Biochemist: This site on SarZ, a streptococcal HTH-type transcriptional regulator, mixes acidic side chains and glutamines with hydrophobic patches. How can an antibody cover the greasy parts while satisfying the polar groups beside them?

The target sequence is: MSNRSILDERLCFTVSETHRLFNKFYQKALDEFQLTYLQYVILLVLWEEDHRHMKEELSYALSLNSNTLTPVLKRMENRGWIVRVKPRDDKRQLIIHLSNKGIESQDAVVNAVQSCGYFFSEISPESYQKTVSALSSLNQVIKSHL

The starting Fv is: VH: QVQLQESGPGLVKPSETLSLTCTVSGFFIIYYNQHWVRQAPGKGLEWLGVILISGNTSYNTPFTSRLTISVDTSKNQFSLKLSSVTAADTAVYYCARASANAFVHWGQGTLVTVSS VL: EIVLTQSPDFQSVTPKEKVTITCRASQSVESYLHWYQQKPDQSPKLLIKHASELNSGIPSRFSGSGSGTDFTLTINSLEAEDAATYYCQQGDSKPYTFGQGTKLEIK

Backbone model:
């Protein structure tokens, strides 16, 4: 009982610190594009299918509520990464399209992120995969108690 | 320096499984959609399917029961398996990387012949 | 499935002439229409993306126009090296599809 409480606290701290460190690290690569990490993740989703993502689909894919996502998308549009469109035949929908800048910048953004993530080559592919799997399993457990 | 290269057996017997690998350099496959396209001798181009950044796949309708596209992120490779092949599956097979669903980078292509 | 119909299927042309190839889609593909050149025993090469954007490294004699269902590839002054088969491709909806091809030969 008490050992699990101690472990939970250490696990929460470790995850929080890792998250903070990733944000600082990715910000170096993304600053030249005026992108946040969340905006970069949104671009990753849009680069899969750039003209048919509804805002609700993005909220679901990112596990974010609409109140969090709306101002992020507005800033992305203001900086020319995306276009927000309300379809003529259903004004309740909001469709997110990549702009020409968003489409043409994929290589540059990805290359900057890859170059900044050089230290991941110091982690074996096996260790990387184990870490991702462990965190995914933890996320699943947490989601089941929310 | 983006390069894609197909590899695999050039001859496959009818009813067996065609298996190809695309080895890439100059980019990591986890950041892009990866496609397979084929061209039967003297014919046009036919899109087979895609594996998306997410790892989800989508296949052209005639192939949904026979086609598997997969990735090996540790080797920076993606693969095609087409089961139950016939002579109609004889073609040059290309791997390709898309940007906004335009195929910007193509492999050199590999001919696969389905014959006894 | 979106069917792309190219015209003509074949054209024999004199160098320096203007060549026009059309692609008609069975339904709107907005601007997600792309053009490729393929020479014998080579991979396809992207010429025009998004209906009208010239791909990097492609000569300026190539241009594209159109939107919705009707698209045109133009070669303003044909060079001998432009003898090839040309394909349009839609990237709007899966399954992605190609036109049947237009073969250009030099007289």
């Amino acid at each position: 009982m008490s050992n699990r409480s101690i472990l939970d606290e250490r696990l929460c701290f470790t995850v929080s610190e890792t998250h903070r460190l990733f944000n600082k690290f990715y910000q170096k690569a993304l600053d030249e594009f005026q992108l946040t990490y969340l905006q970069y993740v949104i671009l990753l989703v849009l680069w899969e299918e750039d003209h048919r993502h509804m805002k609700e689909e993005l909220s679901y894919a990112l596990s974010l509520n609409s109140n969090t996502l709306t101002p992020v998308l507005k800033r992305m549009e203001n900086r020319g990464w995306i276009v927000r469109v309300k379809p003529r035949d259903d004004k309740r929908q909001l469709i997110i399209h990549l702009s020409n800048k968003g489409i043409e910048s994929q290589d540059a953004v990805v290359n900057a992120v890859q170059s900044c993530g050089y230290f991941f080559s110091e982690i074996s592919p096996e260790s990387y995969q184990k870490t991702v799997s462990a965190l995914s399993s933890l996320n699943q457990v947490i989601k089941s108690h929310l | 320096q983006v390069q894609l290269q197909e590899s695999g057996p050039g001859l496959v017997k009818p009813s067996e499984t065609l298996s190809l690998t695309c080895t890439v350099s100059g980019f990591f496959i986890i950041y892009y959609n990866q496609h397979w396209v084929r061209q039967a001798p003297g014919k046009g181009l036919e899109w087979l399917g895609v594996i998306l950044i997410s790892g989800n796949t989508s296949y052209n309708t005639p192939f949904t029961s026979r086609l598997t596209i997969s990735v090996d992120t540790s080797k920076n490779q993606f693969s095609l398996k087409l089961s139950s092949v016939t002579a109609a599956d004889t073609a040059v097979y290309y791997c390709a990387r898309a940007s906004a669903n335009a195929f910007v980078h193509w492999g050199q292509g590999t001919l696969v012949t389905v014959s006894s | 499935e979106i069917v792309l119909t190219q015209s003509p299927d074949f054209q024999s042309v004199t160098p320096k002439e203007k060549v026009t190839i059309t692609c008609r889609a069975s339904q709107s593909v907005e601007s997600y229409l792309h053009w490729y050149q393929q020479k014998p025993d080579q991979s396809p090469k992207l010429l025009i993306k998004h209906a009208s954007e010239l791909n990097s490294g492609i000569p300026s004699r190539f241009s594209g126009s159109g939107s919705g269902t009707d698209f045109t590839l133009t070669i303003n002054s044909l060079e001998a090296e432009d003898a090839a088969t040309y394909y349009c491709q839609q990237g709007d909806s899966k399954p992605y599809t190609f036109g049947q091809g237009t073969k250009l030969e030099i007289k």

Structural biologist: We can compare variants of it. All structures and binding changes here are computed, with no measurement to confirm them. HC and LC mark the antibody's heavy and light chains, each numbered sequentially.

Biochemist: What happens with tyrosine in place of HC Asn33 and methionine in place of HC Ser99?

Structural biologist: HC Asn33 hydrogen-bonds to the backbone of target Glu48, while HC Ser99 grazes target Ile103 and Gln106. The variant is far inferior to the start by the score, with no reliable pose. Losing that bond or adding bulk could be responsible.

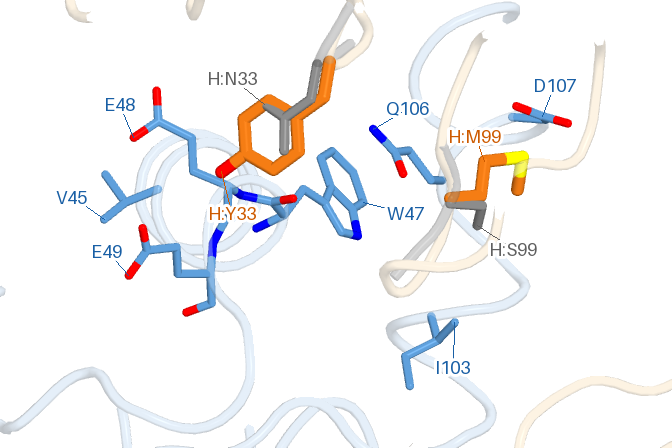
Tyrosine in place of HC Asn33 and methionine in place of HC Ser99 are overlaid on the earlier pose near target Glu48 and Gln106, with old side chains gray, new ones orange and target residues blue. In every panel, a dashed line is a polar contact in that particular model; some don't hold up in repeat predictions, and the text doesn't count them.

Biochemist: And lysine in place of HC Tyr32, with leucine in place of LC His50?

Structural biologist: The tyrosine lies against target Gln106 and Val110 and hydrogen-bonds to Asp107; the histidine meets target Ile103. By the score, this is far inferior. Its placement is uncertain, but lysine may replace the ring's packing poorly.

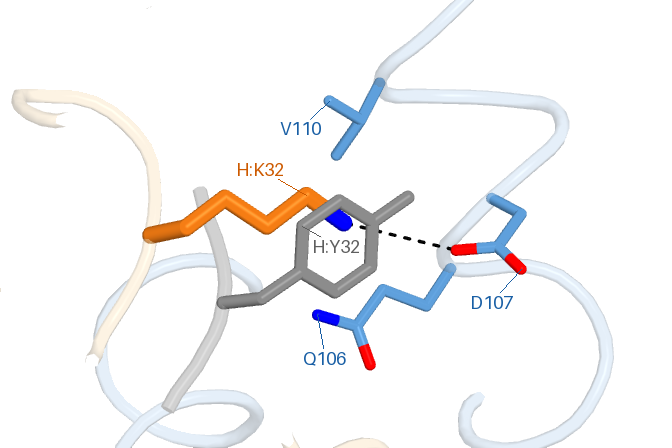
Lysine in place of HC Tyr32 is shown with target Gln106, Asp107 and Val110.

Biochemist: How about leucine in place of HC Tyr32 and histidine in place of HC Arg97?

Structural biologist: Both original residues engage target Asp107, the arginine through a salt bridge. This variant is also far inferior, and its contacts are unresolved. Histidine is shorter and mostly neutral, so the aspartate plausibly loses both partners.

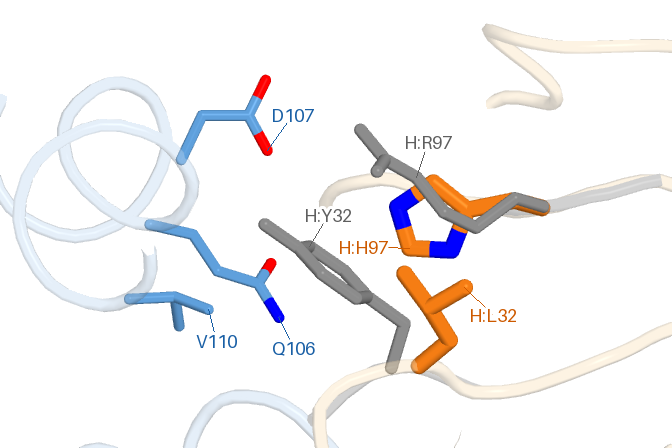
Leucine in place of HC Tyr32 and histidine in place of HC Arg97 are overlaid on the earlier pose near target Asp107.

Biochemist: What about phenylalanine in place of HC Tyr32 and glycine in place of LC His50?

Structural biologist: That removes the hydroxyl bonding to target Asp107 and the ring touching target Ile103. The score is about level, so the start stays. Phenylalanine rests against target Gln106, Asp107 and Val110, while glycine makes no lasting contact. I infer that the tyrosine's ring matters more than its hydroxyl.

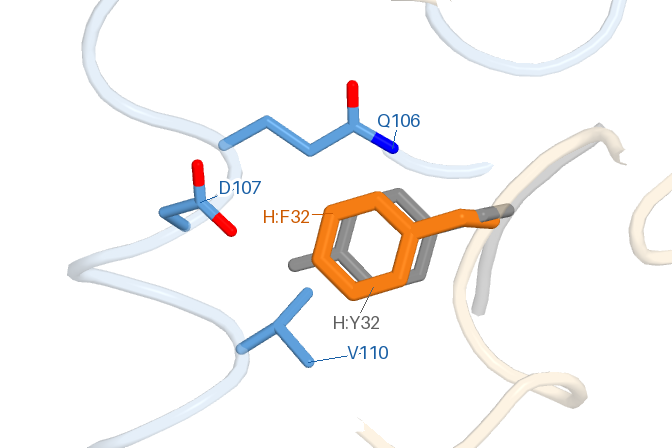
Phenylalanine in place of HC Tyr32 appears beside target Gln106, Asp107 and Val110.

Biochemist: Threonine in place of HC Phe28, with tyrosine in place of HC Leu52?

Structural biologist: The phenylalanine meets target Gln114 through packing and a backbone hydrogen bond, and the leucine leans on target Glu48. The pair is inferior by the score. Without a dependable pose, the contacts cannot say why.

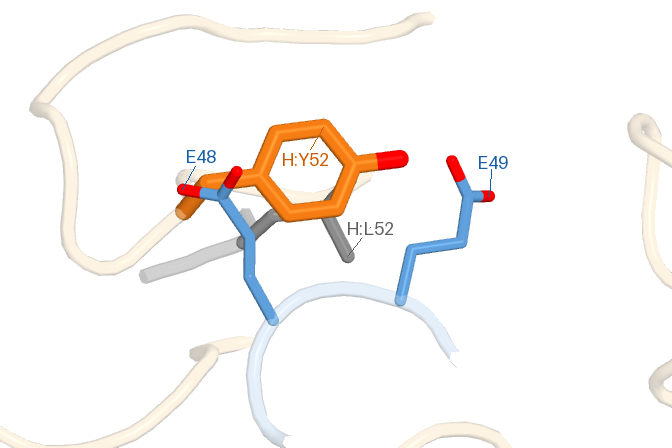
Tyrosine in place of HC Leu52 is drawn with target Glu48 and Glu49.

Biochemist: Suppose we have serine in place of HC Tyr31 and phenylalanine in place of HC Ser99.

Structural biologist: HC Tyr31 covers target Val110 and Gln114, and its backbone bonds to target Gln106, which HC Ser99 brushes. The result is far inferior, with no trustworthy pose. Serine may leave the valine exposed, or phenylalanine may crowd the helix.

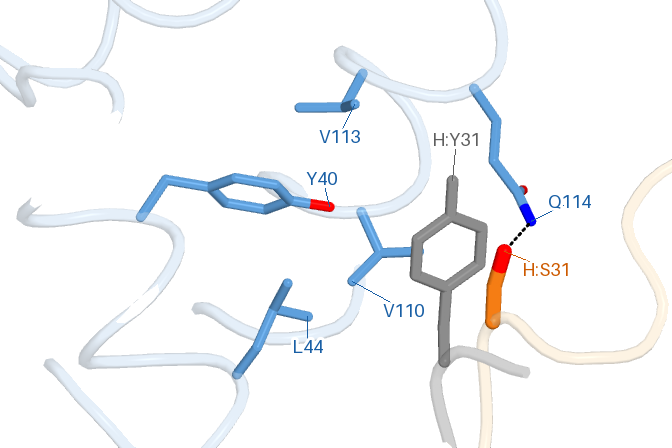
Serine in place of HC Tyr31 is shown with target Val110, Val113 and Gln114.

Biochemist: What of arginine in place of both HC Asn33 and LC Ser93?

Structural biologist: The asparagine bonds to the backbone of target Glu48, and the serine skims target Arg52. This one scores as inferior and cannot be placed reliably. Perhaps a long, charged side chain cannot reproduce the short amide's bond.

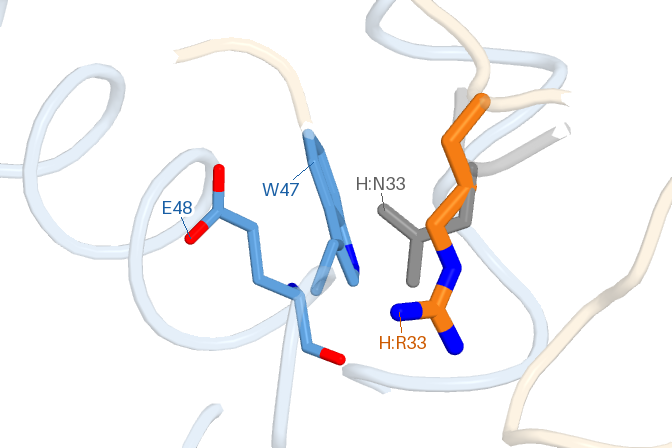
Arginine in place of HC Asn33 is overlaid on the earlier pose near target Trp47 and Glu48.

Biochemist: And glutamate in place of HC Phe27, with aspartate in place of LC Glu53?

Structural biologist: HC Phe27 just reaches target Gln114, while LC Glu53 sits near the like charge of target Glu104. The variant is inferior by the score. Its pose is unclear, but it keeps one acid and adds another, which may suit an acidic site poorly.

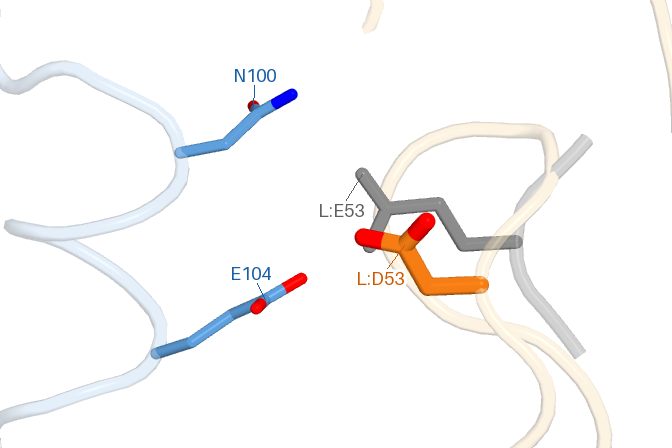
Aspartate in place of LC Glu53 appears with target Asn100 and Glu104.

Biochemist: How does serine in place of HC Phe28 fare with leucine in place of LC Glu53?

Structural biologist: The old residues face target Gln114 and Glu104, respectively. This variant is superior by the score and becomes the best design so far, carrying both substitutions forward. Serine keeps the backbone bond to target Gln114, and leucine lightly touches target Asn100 and Glu104. Relief of charge repulsion is a likely reason, though neither substitution is seen alone.

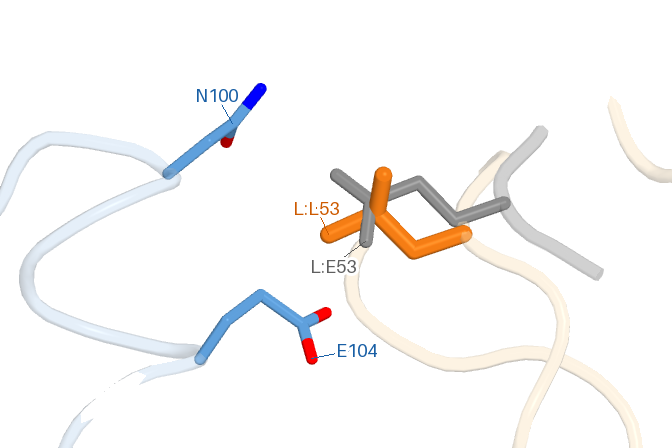
Leucine in place of LC Glu53 is drawn with target Asn100 and Glu104.

Biochemist: On that design, what about histidine in place of HC Tyr31 and leucine in place of LC Ser93?

Structural biologist: Here the tyrosine spans target Val110, Val113 and Gln114, while the serine has no stable contact. By the score the variant is far inferior, and no clear pose emerges. A smaller, more polar ring may cover those valines badly.

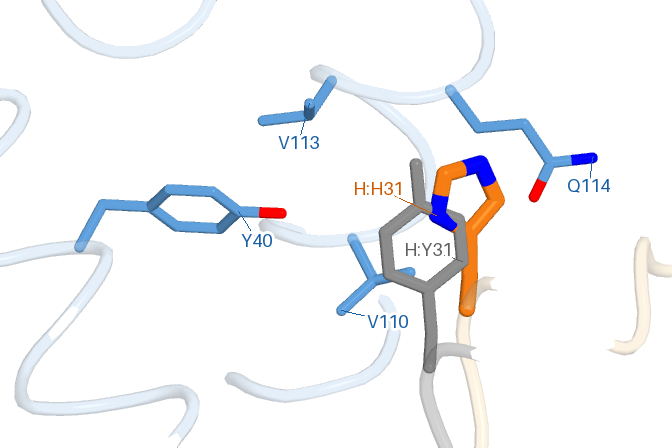
Histidine in place of HC Tyr31 is shown with target Val110, Val113 and Gln114.

Biochemist: Leucine in place of HC Tyr32, with histidine in place of HC Leu52?

Structural biologist: HC Tyr32 still contacts target Gln106, Asp107 and Val110, and HC Leu52 adjoins target Glu48. This is far inferior to the best design so far, with uncertain geometry. That fits a need for the tyrosine's ring, although histidine could share the blame.

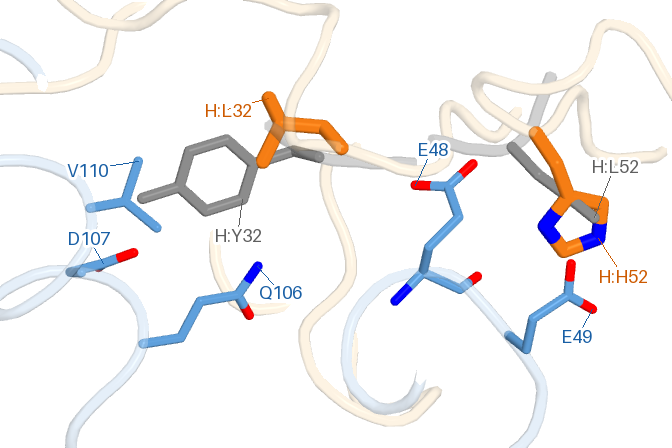
Leucine in place of HC Tyr32 and histidine in place of HC Leu52 appear with target Glu48, Asp107 and Val110.

Biochemist: And phenylalanine in place of HC Leu52, with isoleucine in place of HC Asn101?

Structural biologist: The leucine rests on target Glu48, and the asparagine grazes target Asp50. The pair scores as far inferior and lacks a credible pose. Rings may fit poorly at HC position 52, but each comes with another substitution.

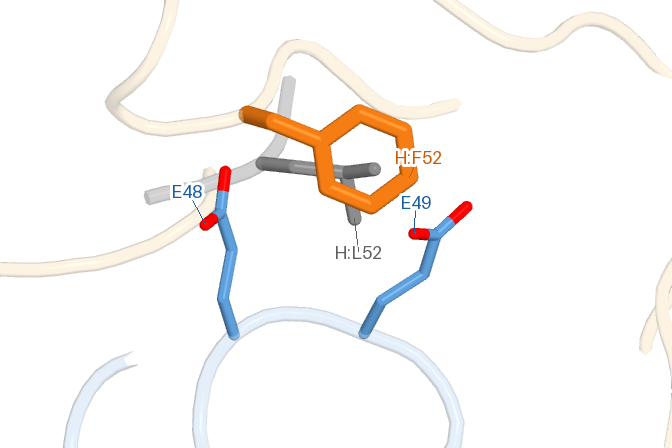
Phenylalanine in place of HC Leu52 is drawn beside target Glu48 and Glu49.

Biochemist: What follows from methionine in place of HC Ile53 and tyrosine in place of LC Asp92?

Structural biologist: The isoleucine nestles against target Trp47 and Glu48, its backbone bonding to the latter; the aspartate forms a salt bridge with target Arg52. By the score this is superior, so both substitutions stay. Methionine keeps the packing without that bond, and tyrosine gives up the bridge and merely brushes target His51. Elsewhere, HC Leu52 gains contact with target Glu49, and LC Glu30 touches and hydrogen-bonds to target His51. The benefit may come from the interface settling differently.

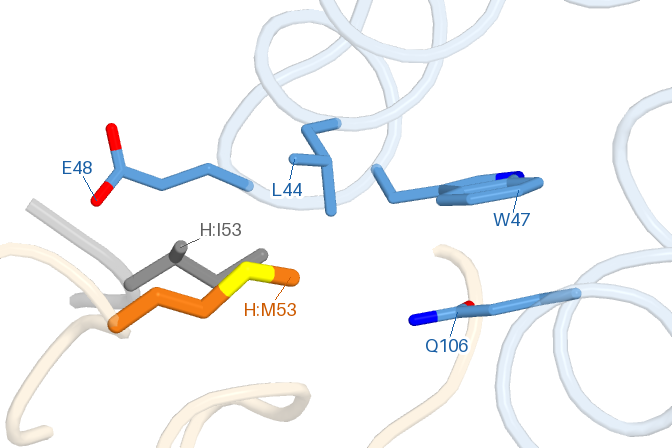
Methionine in place of HC Ile53 is shown with target Leu44, Trp47 and Glu48.

Biochemist: How about asparagine in place of HC Ser99 and serine in place of LC Gly91?

Structural biologist: HC Ser99 now hydrogen-bonds to target Gln106, and the glycine has no persistent contact. The variant is superior by the score, and both substitutions are kept. Asparagine bonds to target Asp107, while LC Ser91 finds no steady partner. The HC Ala100 backbone picks up target Gln106, and LC Leu53 loses packing against target Glu104. A fuller hydrogen-bond network may explain it, though LC Ser91 could help indirectly.

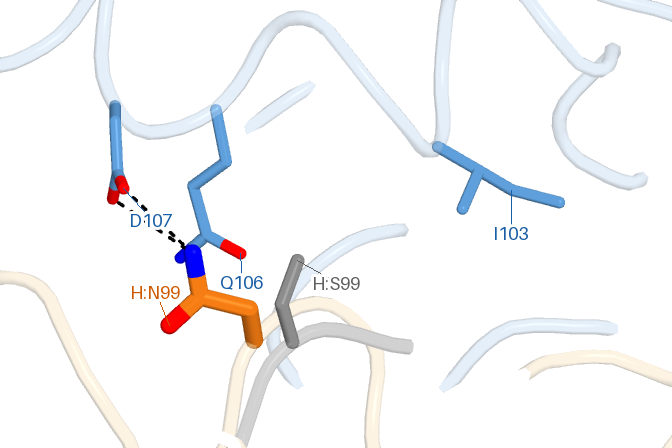
Asparagine in place of HC Ser99 appears with target Ile103, Gln106 and Asp107.

Biochemist: Which design is best overall?

Structural biologist: That one, which is far superior to the start by the score and has a confidently predicted interface. It carries HC Ser28, Met53 and Asn99, with LC Leu53, Ser91 and Tyr92.

Its sequence is: VH: QVQLQESGPGLVKPSETLSLTCTVSGFSIIYYNQHWVRQAPGKGLEWLGVILMSGNTSYNTPFTSRLTISVDTSKNQFSLKLSSVTAADTAVYYCARANANAFVHWGQGTLVTVSS VL: EIVLTQSPDFQSVTPKEKVTITCRASQSVESYLHWYQQKPDQSPKLLIKHASLLNSGIPSRFSGSGSGTDFTLTINSLEAEDAATYYCQQSYSKPYTFGQGTKLEIK

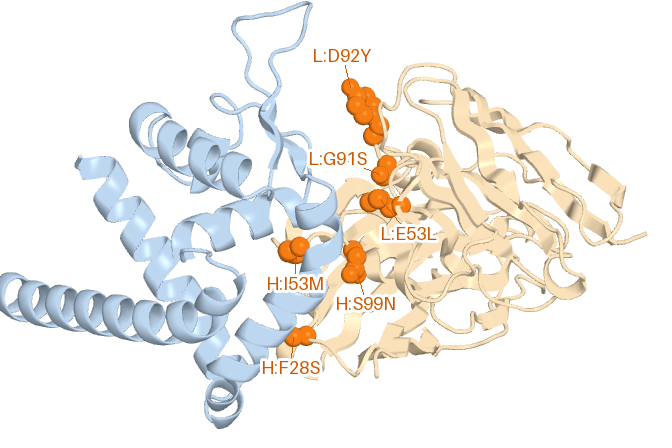
The whole final complex shows the target pale blue, the binder pale orange and side chains differing from the start as orange spheres.

Biochemist: So what does this target want from a binder?

Structural biologist: The predictions favor tyrosine at HC 31 and tyrosine or phenylalanine at HC 32, covering target Val110, with HC Arg97 and Asn99 as polar partners for target Asp107. Around target Trp47 to Glu49, they favor nonaromatic hydrophobic packing from HC Leu52 and Met53, short hydrogen-bonding side chains at HC Asn33 and Ser54, and a positive charge from LC Lys94.

At the edges, HC Ser28 reaches target Gln114 through its backbone, and LC Glu30 and Tyr32 engage target His51. Neutral LC Leu53 joins HC Ala100 against target Ile103, while LC Lys49 pairs with target Glu104.

The predictions disfavor shrinking the two HC tyrosines to smaller rings or chains, bulk at HC 33 or 99, rings at HC 52 and an acid at LC 53. Because the substitutions come in pairs, each preference remains an inference.